The target was a rhodanese domain-containing protein from Coccinellidae: MLSASFNRLVRLQNRVMSTLVSTFQDVRSAKSKNILVIDVREPQELQETGQIEGSVNIPVDVLEQVFSNFSTEKFKSVYGENKPDFDTPMIVSCRSGKRSLLSQDILKKLGYKNVSNYSGGWLDWEKNINQN

The starting nanobody, numbered sequentially along its chain, was: QVQLQESGGGLVQAGGSLRLSCAGSGRTSDIYYTAWFRQAPGKEREFVSSINLLFGKIVYRDSVKGRFTIARDNAANAVYLQMNSLKPEDTAVYYCAAVLYRSNQFYWGQGTQVTVSS

Predicted starting complex, target first:
């Protein structure tokens, strides 16, 4: 039987290895740091709520195909931003963290090493930008 | 940069069919997402169906799945919504919408009225 200390260590390692998380401040400063923010919601959701300034919209259902199949030239043509290379940091966001967590996993499986999840998503963004 | 014009709306009995068309002009070759929305009086505009043109991914609102079909004719620069088994709840102004490459905003048509009588 595994000890409680060993199980805790394994759980901690798995959290570190599987998740890189961004905060509201990380996302707010991303544009000035040239860190691409990808909104993986459907376009109609962005129409309904608004969108994080400077983000590009790539729905989760097409994310793998875009990153696998688009050249740097095609990516720039469609989204107006440089396609990240495998070492370039980027942040994924959705409404509440579920789709962006899936998106982080998709991109990591394609070989992208520095993909961060804005786990609070649009809900957290909206709350923070509306504070007085 | 793109203009959209809906047509094909009208009055139909419940259980009937209508086919909506959305004709585009201007920078139509730059459209990568097209959709239908609808708005009933006193209600918010709601999503109906979409095509992501980059890979042909189609989405339907659950309440129309199996009854409505979205399709695009690239040669005609047109998007269609075939609406079958219409219900009074489908009564609304239907709007065609598009998103272009490098753009974050929707371009909207003028809308076409669909009225389904019980």
């Amino acid at each position: 039987m595994l000890s409680a200390s060993f199980n805790r260590l394994v759980r901690l390692q798995n959290r570190v290895m599987s998740t890189l998380v961004s905060t509201f401040q990380d996302v707010r400063s991303a544009k000035s740091k040239n860190i691409l923010v990808i909104d993986v919601r459907e376009p109609q959701e962005l129409q309904e709520t608004g969108q994080i300034e400077g983000s590009v919209n790539i729905p989760v259902d097409v994310l793998e195909q875009v990153f696998s199949n688009f050249s740097t030239e095609k990516f720039k043509s469609v989204y107006g931003e440089n396609k990240p290379d495998f070492d370039t940091p980027m942040i994924v966001s959705c409404r509440s963290g579920k789709r962006s967590l899936l998106s982080q996993d998709i991109l990591k499986k394609l070989g992208y090493k520095n993909v961060s999840n804005y786990s609070g998503g649009w809900l957290d963004w909206e709350k923070n930008i509306n504070q007085n | 940069q793109v203009q959209l014009q809906e047509s094909g709306g009208g009055l139909v009995q419940a259980g009937g069919s209508l086919r909506l068309s959305c004709a585009g002009s201007g920078r139509t070759s730059d459209i990568y997402y097209t959709a239908w929305f609808r708005q009933a009086p006193g209600k918010e505009r709601e999503f109906v169906s979409s095509i992501n043109l980059l890979f042909g991914k189609i989405v339907y609102r659950d309440s129309v799945k199996g009854r409505f079909t979205i399709a695009r004719d690239n040669a005609a620069n047109a998007v269609y919504l075939q609406m079958n088994s219409l219900k009074p709840e489908d009564t609304a102004v239907y709007y065609c919408a598009a998103v272009l490459y490098r753009s974050n905003q929707f371009y909207w048509g003028q809308g076409t009225q669909v009225t389904v009588s019980s």

All structures here, and every gain, loss or tie in affinity, were computed rather than measured.

The first mutant had glutamine in place of Asn104, a residue in the binder's CDR3 that rested against the target's Gln51. Its predicted affinity was lower than that of the starting design, which remained the parent sequence. No reliable pose emerged, but because the change preserved the amide, the extra side-chain length was the likely problem.

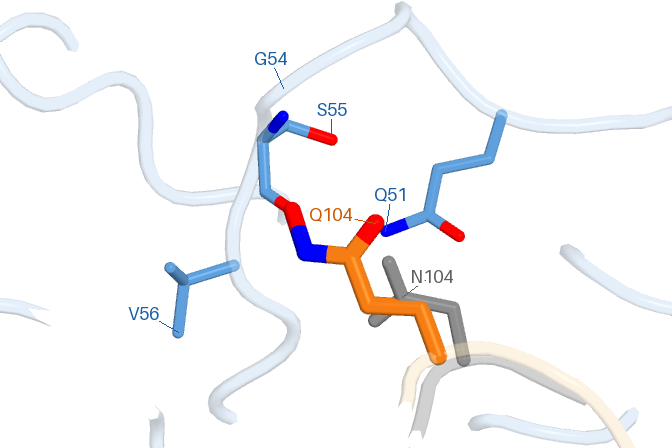
Glutamine (orange) in place of Asn104 (gray), with target residues Gln51, Ser55 and Val56 in blue. Throughout, dashed lines are the polar contacts of just the one model drawn; the text counts only contacts that most of the models share.

The next mutant combined valine in place of Phe55, in CDR2, with glycine in place of Arg102, in CDR3. Phe55 had lain against the target's Val62, Gln65, Val66 and Phe70. Arg102 had touched target Gly80 and hydrogen-bonded to the backbones of Lys76 and Val78. The pair ranked about the same as the parent sequence and was not kept. Its placement was uncertain, so contacts could not explain the tie.

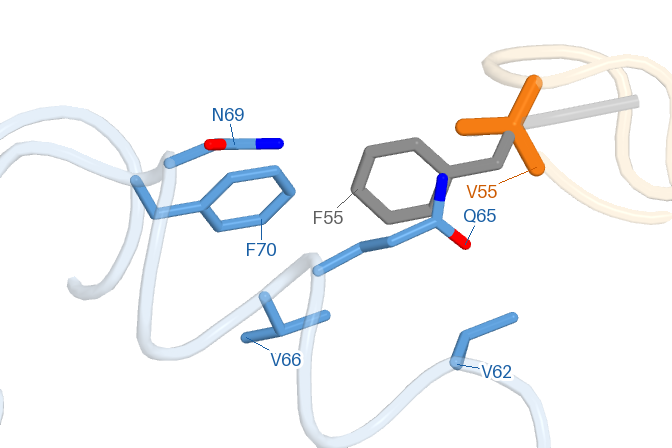
Valine in place of Phe55, laid onto the parent's pose near target Val62, Gln65, Val66 and Phe70.

Valine in place of Phe55 was then tried alone, removing the ring from that mostly hydrophobic patch. This mutant ranked worse and was dropped. It had no dependable pose, though a smaller side chain would probably cover less of the patch. By comparison, glycine at 102 appeared to have offset the loss in the double mutant.

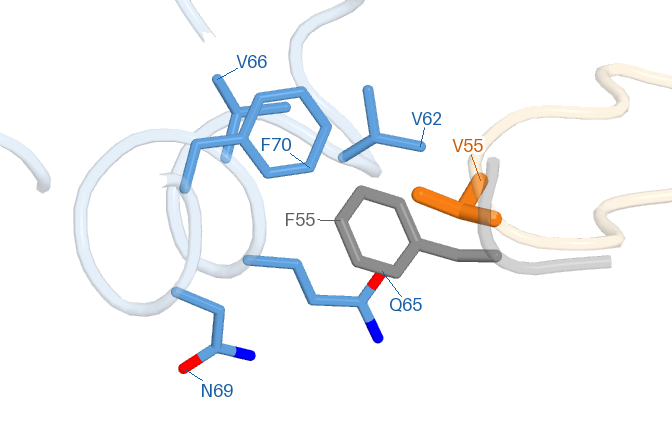
Valine in place of Phe55, beside target Val62, Gln65, Val66 and Phe70.

Isoleucine in place of Val99 altered a CDR3 residue that had no consistent contact with the target. Predicted affinity was far higher, and this mutant became the parent sequence. Ile99 reached the target's Pro43, in a helix, suggesting that the added carbon filled a gap beside the nonpolar proline ring. Elsewhere, binder Tyr32 came to rest on target Val78, while binder Arg102 lost its hydrogen bond to the target's Lys76 backbone.

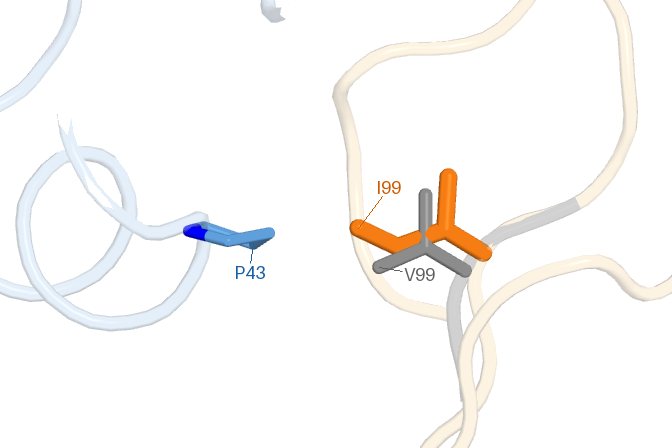
Isoleucine in place of Val99, next to target Pro43.

Tyrosine was next put in place of Asn104, which now both touched target Gln51 and hydrogen-bonded to the backbone of target Ser55. The mutant ranked far worse and was discarded. It could not be placed with confidence; plausibly, a bulky ring could not reproduce the close approach of a small amide to the target's main chain.

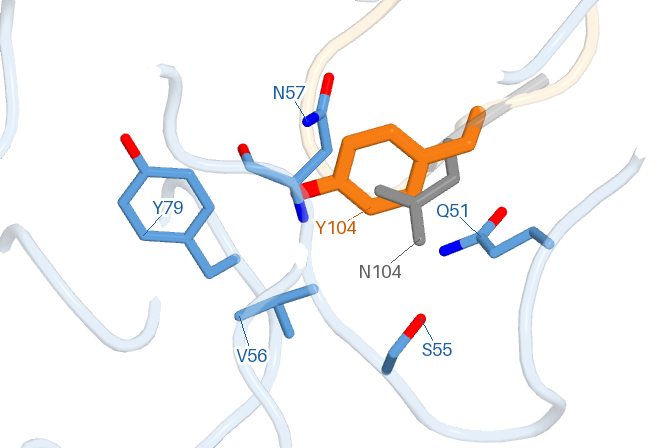
Tyrosine in place of Asn104, with target Gln51, Ser55, Asn57 and Tyr79.

Leucine in place of Phe106 changed a CDR3 residue that sat against Pro43 and Gln47 on a target helix. The result was a much lower predicted affinity, and phenylalanine stayed. The new contacts were unresolved. Leucine is also hydrophobic, so the size or flat face of the ring may have been what mattered.

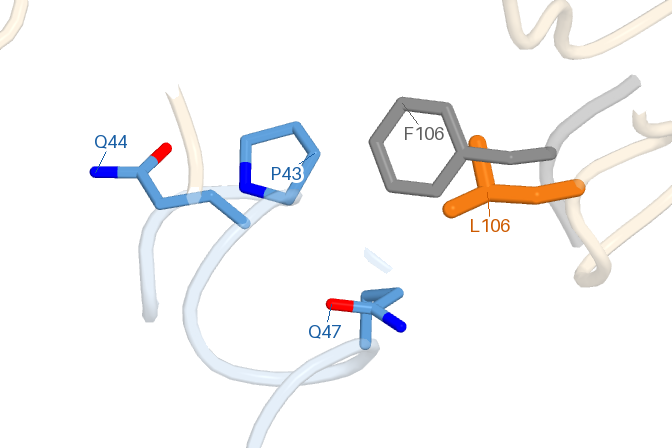
Leucine in place of Phe106, near target Pro43, Gln44 and Gln47.

Asparagine in place of Gln105 shortened a CDR3 side chain that had made no lasting contact with the target. This ranked better and was carried forward. Asn105 formed a hydrogen bond to target Gln51, and its neighbour Asn104 gained contact with target Leu46 and a hydrogen bond to the backbone of target Asn57. The benefit may have come from better seating of the loop as well as from the new residue's own bond.

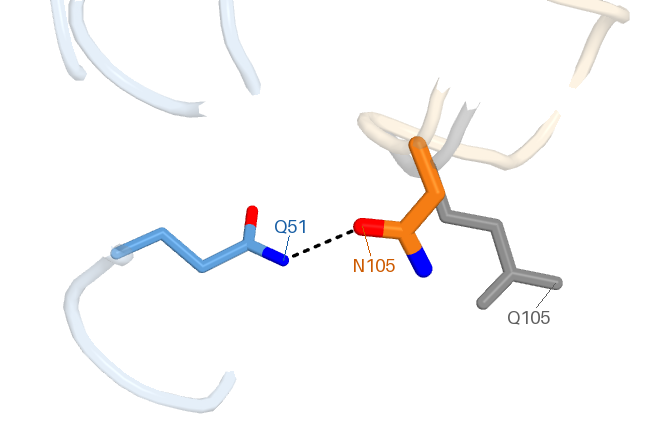
Asparagine in place of Gln105, beside target Gln51.

Two changes followed together: glycine in place of Tyr33, in CDR1, and serine in place of Tyr101, in CDR3. Tyr33 had touched target Pro43 and hydrogen-bonded to target Gln44, while Tyr101 had leaned on target Val78. Predicted affinity was far lower, so neither change was retained. No trustworthy pose was found. Lost aromatic packing was a reasonable explanation, but the cost could not be divided between the positions.

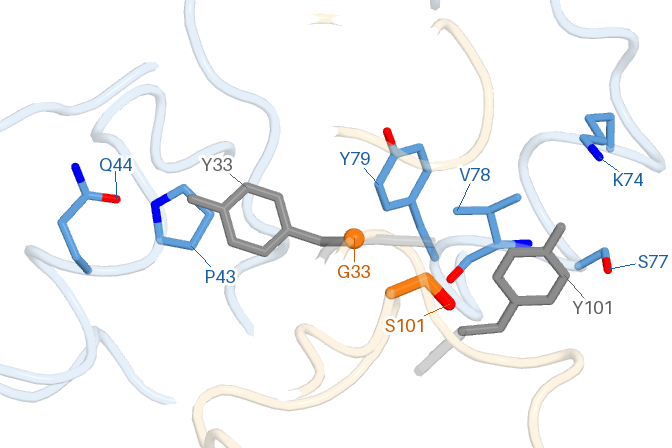
Glycine in place of Tyr33 and serine in place of Tyr101, laid onto the parent's pose with target Pro43, Gln44 and Val78.

Valine in place of Phe55 was tested on the updated parent sequence, where the ring still covered target Val62, Gln65, Val66 and Phe70. The ranking was essentially unchanged, and the parent sequence stood. Valine touched only Val62 and Gln65 of that patch, and binder Asn105 lost its hydrogen bond to target Gln51. The contacts did not explain why these losses were tolerated.

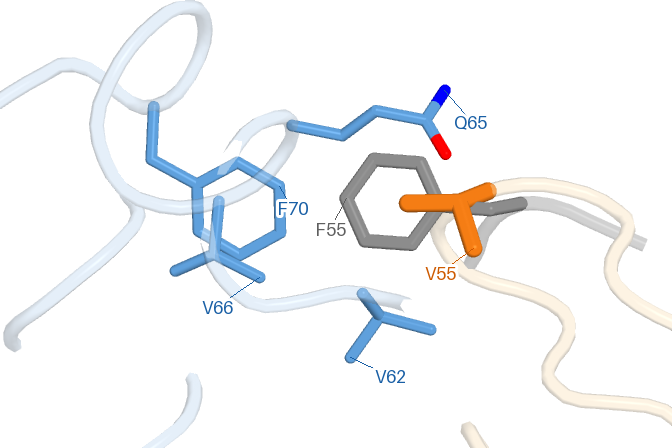
Valine in place of Phe55, with target Val62, Gln65, Val66 and Phe70.

Phenylalanine in place of Tyr32 removed the hydroxyl from a CDR1 ring that lay on target Val78. This mutant ranked far worse and was set aside. The ring still met Val78, but binder Asn104 lost its contact with target Leu46 and its bond to the target's Asn57 backbone, and binder Asn105 no longer bonded to target Gln51. The hydroxyl may therefore have helped indirectly, by holding CDR3 in position.

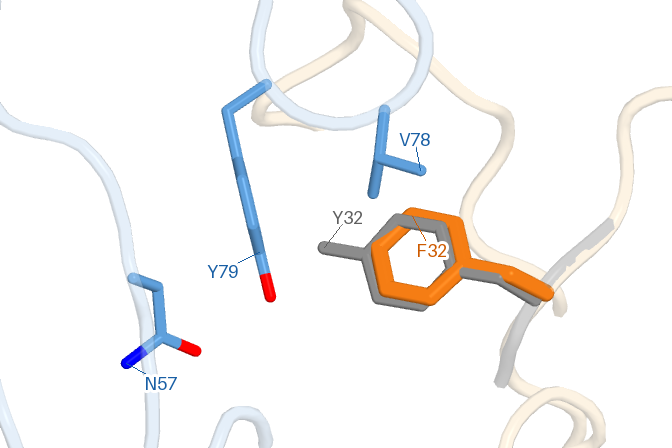
Phenylalanine in place of Tyr32, near target Asn57, Val78 and Tyr79.

Histidine went in place of Ile99, the residue packed against target Pro43. Predicted affinity came out far lower, and isoleucine was retained. The model settled on no clear pose. A flat, polar imidazole probably suited this site poorly, given that valine had been tolerated and the larger aliphatic isoleucine preferred.

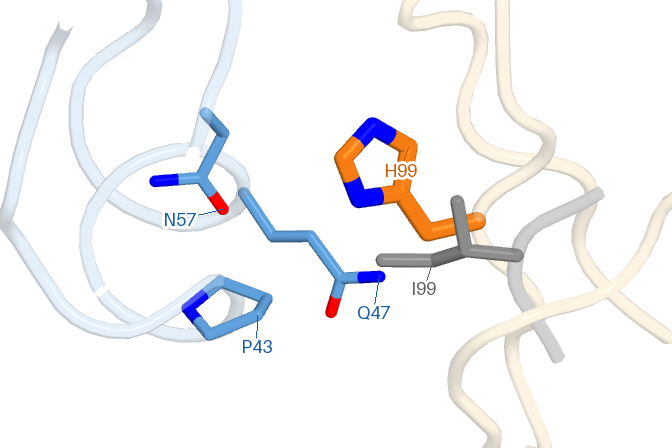
Histidine in place of Ile99, with target Pro43, Gln47 and Asn57.

Another mutant carried phenylalanine in place of Arg102, which had touched target Gly80 and shared a backbone-to-backbone hydrogen bond with target Val78. It ranked far worse and was not adopted. Its binding geometry was uncertain. A main-chain bond does not itself require arginine, and glycine had been tolerated in an earlier pairing, so the rigid ring was a likelier cause than the lost charge.

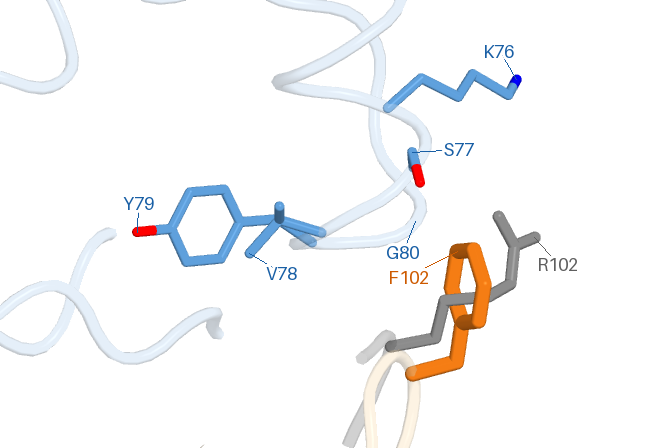
Phenylalanine in place of Arg102, alongside target Lys76, Val78 and Gly80.

Phenylalanine in place of Tyr101 was paired with aspartate in place of Asn104. Tyr101 had contacted target Val78. Asn104 had nestled against the target's Leu46 and Gln51, hydrogen-bonding to Gln51 and to the backbones of Ser55 and Asn57. Together the changes gave a far lower predicted affinity, and both were dropped. There was no reliable pose to inspect. Aspartate adds a charge and lacks asparagine's side-chain hydrogen-bond donor, which could have disrupted that network, although the missing tyrosine hydroxyl may also have contributed.

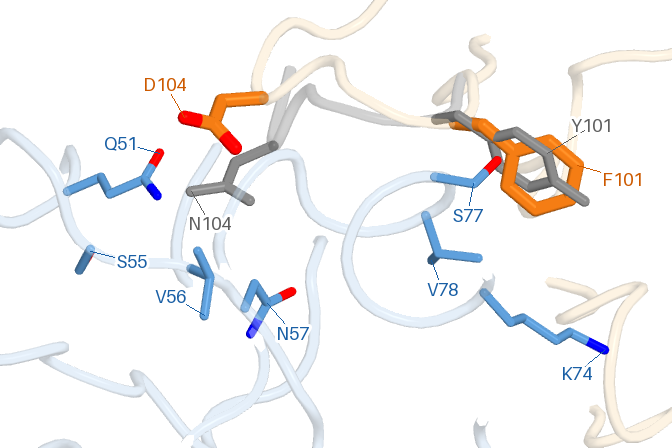
Phenylalanine in place of Tyr101 and aspartate in place of Asn104, with target Gln51, Ser55, Asn57, Lys74 and Val78.

Leucine in place of Asn104 put a nonpolar side chain of similar shape into the same network around target Gln51, Ser55 and Asn57. The mutant ranked far worse, leaving the parent sequence as it was. Its contacts could not be established, but leucine's side chain cannot form hydrogen bonds. Taken with glutamine and tyrosine, this suggested that the site needed both the amide and its short reach.

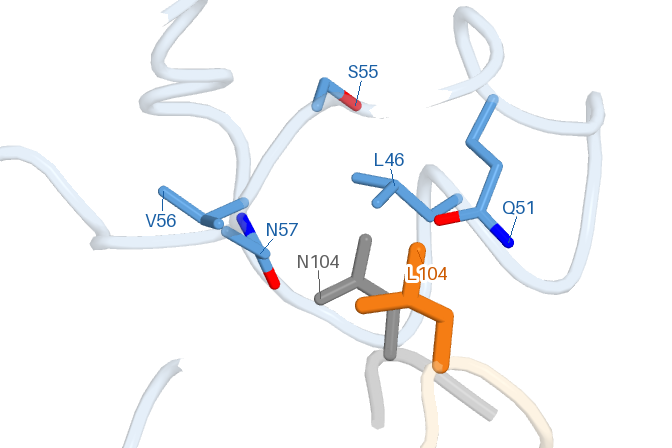
Leucine in place of Asn104, laid onto the parent's pose among target Leu46, Gln51, Ser55 and Asn57.

In CDR2, aspartate in place of Gly56 came together with threonine in place of Ile58; neither original residue had been in regular contact with the target. Predicted affinity was higher, and both changes entered the parent sequence. The new residues made no consistent target contact either. Binder Tyr101 gained contact with target Ser77, while binder Asn105 lost its hydrogen bond to target Gln51. An effect on loop shape was possible, but the contacts offered no clear explanation, and neither change could be credited alone.

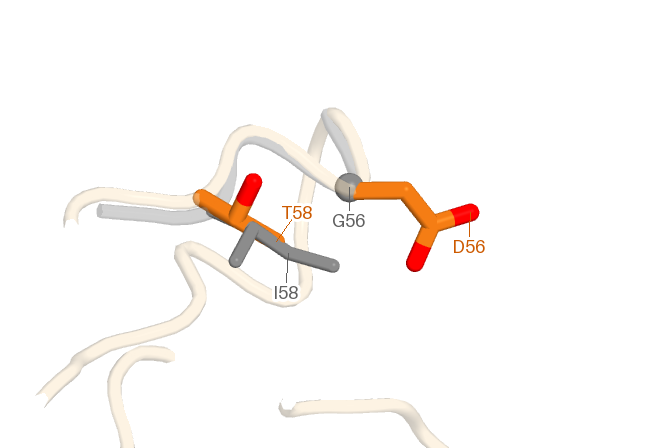
Aspartate in place of Gly56 and threonine in place of Ile58, with no target residue near enough to be drawn.

Leucine was then tried in place of Tyr33, whose ring rested on target Pro43. The ranking was far worse, and tyrosine was kept. No convincing pose resulted. Aromatic rings often stack favorably on proline, and losing that interaction would fit both this mutant and the earlier one containing glycine here.

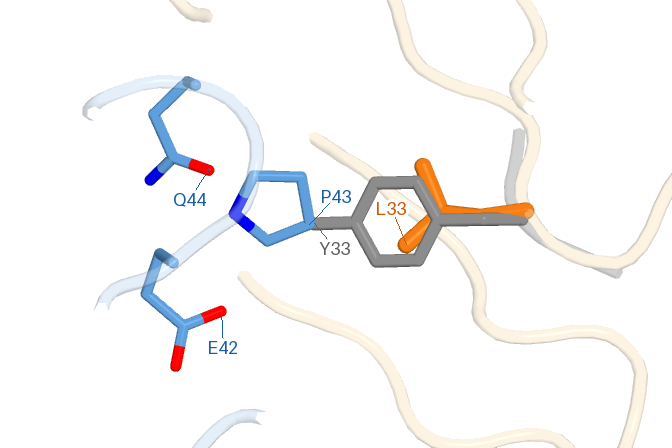
Leucine in place of Tyr33, near target Glu42, Pro43 and Gln44.

Valine in place of Phe55 was introduced into the altered CDR2, where the ring again met target Val62, Gln65, Val66 and Phe70. Predicted affinity was lower, so the change was rejected. Valine reached all of these except Val66, and binder Phe106 gained contact with target Gln44. Thinner coverage of the patch probably carried a cost, though the earlier ties suggested that it depended on the surrounding sequence.

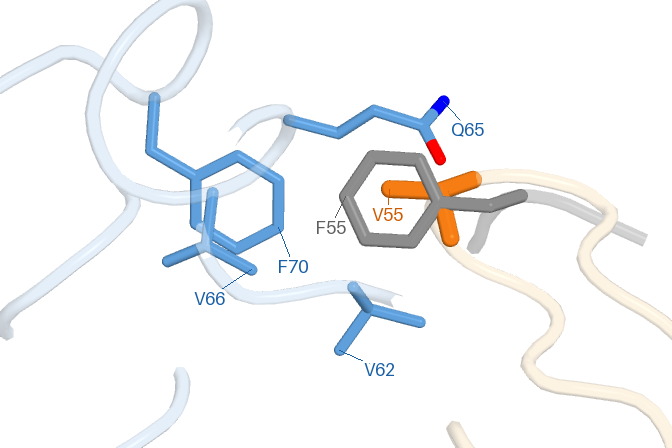
Valine in place of Phe55, shown with target Val62, Gln65, Val66 and Phe70.

Valine in place of Phe106 took away the ring that lay against target Pro43 and Gln47. This mutant ranked far worse and was not carried forward. Its pose was undetermined. As with leucine, a smaller aliphatic group seemed unable to substitute for a broad aromatic surface on this helix.

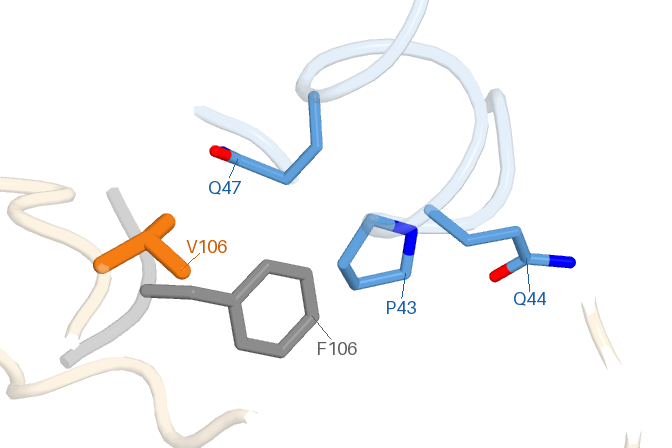
Valine in place of Phe106, beside target Pro43, Gln44 and Gln47.

The best design overall carried aspartate in place of Gly56, threonine in place of Ile58, isoleucine in place of Val99 and asparagine in place of Gln105. It ranked far better than the starting nanobody, and its interface was predicted with confidence.

Its sequence was: QVQLQESGGGLVQAGGSLRLSCAGSGRTSDIYYTAWFRQAPGKEREFVSSINLLFDKTVYRDSVKGRFTIARDNAANAVYLQMNSLKPEDTAVYYCAAILYRSNNFYWGQGTQVTVSS

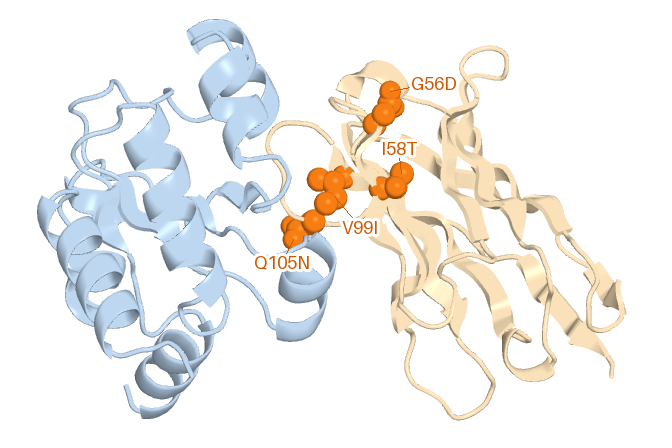
The whole final complex, with the target in pale blue, the binder in pale orange and the side chains that differ from the start as orange spheres.

The predictions favored a binder that surrounded the target's Pro43 with aromatic rings at positions 33 and 106 and isoleucine at 99. They also favored asparagine at 104, whose short amide could bond to target Gln51 and the backbones of Ser55 and Asn57. Target Val78 was engaged by the binder's Tyr32, Leu54, Tyr101 and the backbone of Arg102, and Tyr32 appeared to need its hydroxyl. On the patch around target Val62 and Phe70, phenylalanine was the safer choice at binder position 55, since valine at best tied. The binder's framework residues Phe37, Phe47 and Trp108 contacted target Gln44 or Gln47 but were never varied.

The changes to avoid, by these predictions, were smaller nonaromatic residues at binder positions 33 and 106, histidine at 99, phenylalanine at 32 or 102, and longer or nonpolar side chains at 104. Every gain in predicted affinity came from positions that had lacked consistent target contact, so the predictions favored keeping the established contact residues and adjusting their neighbours.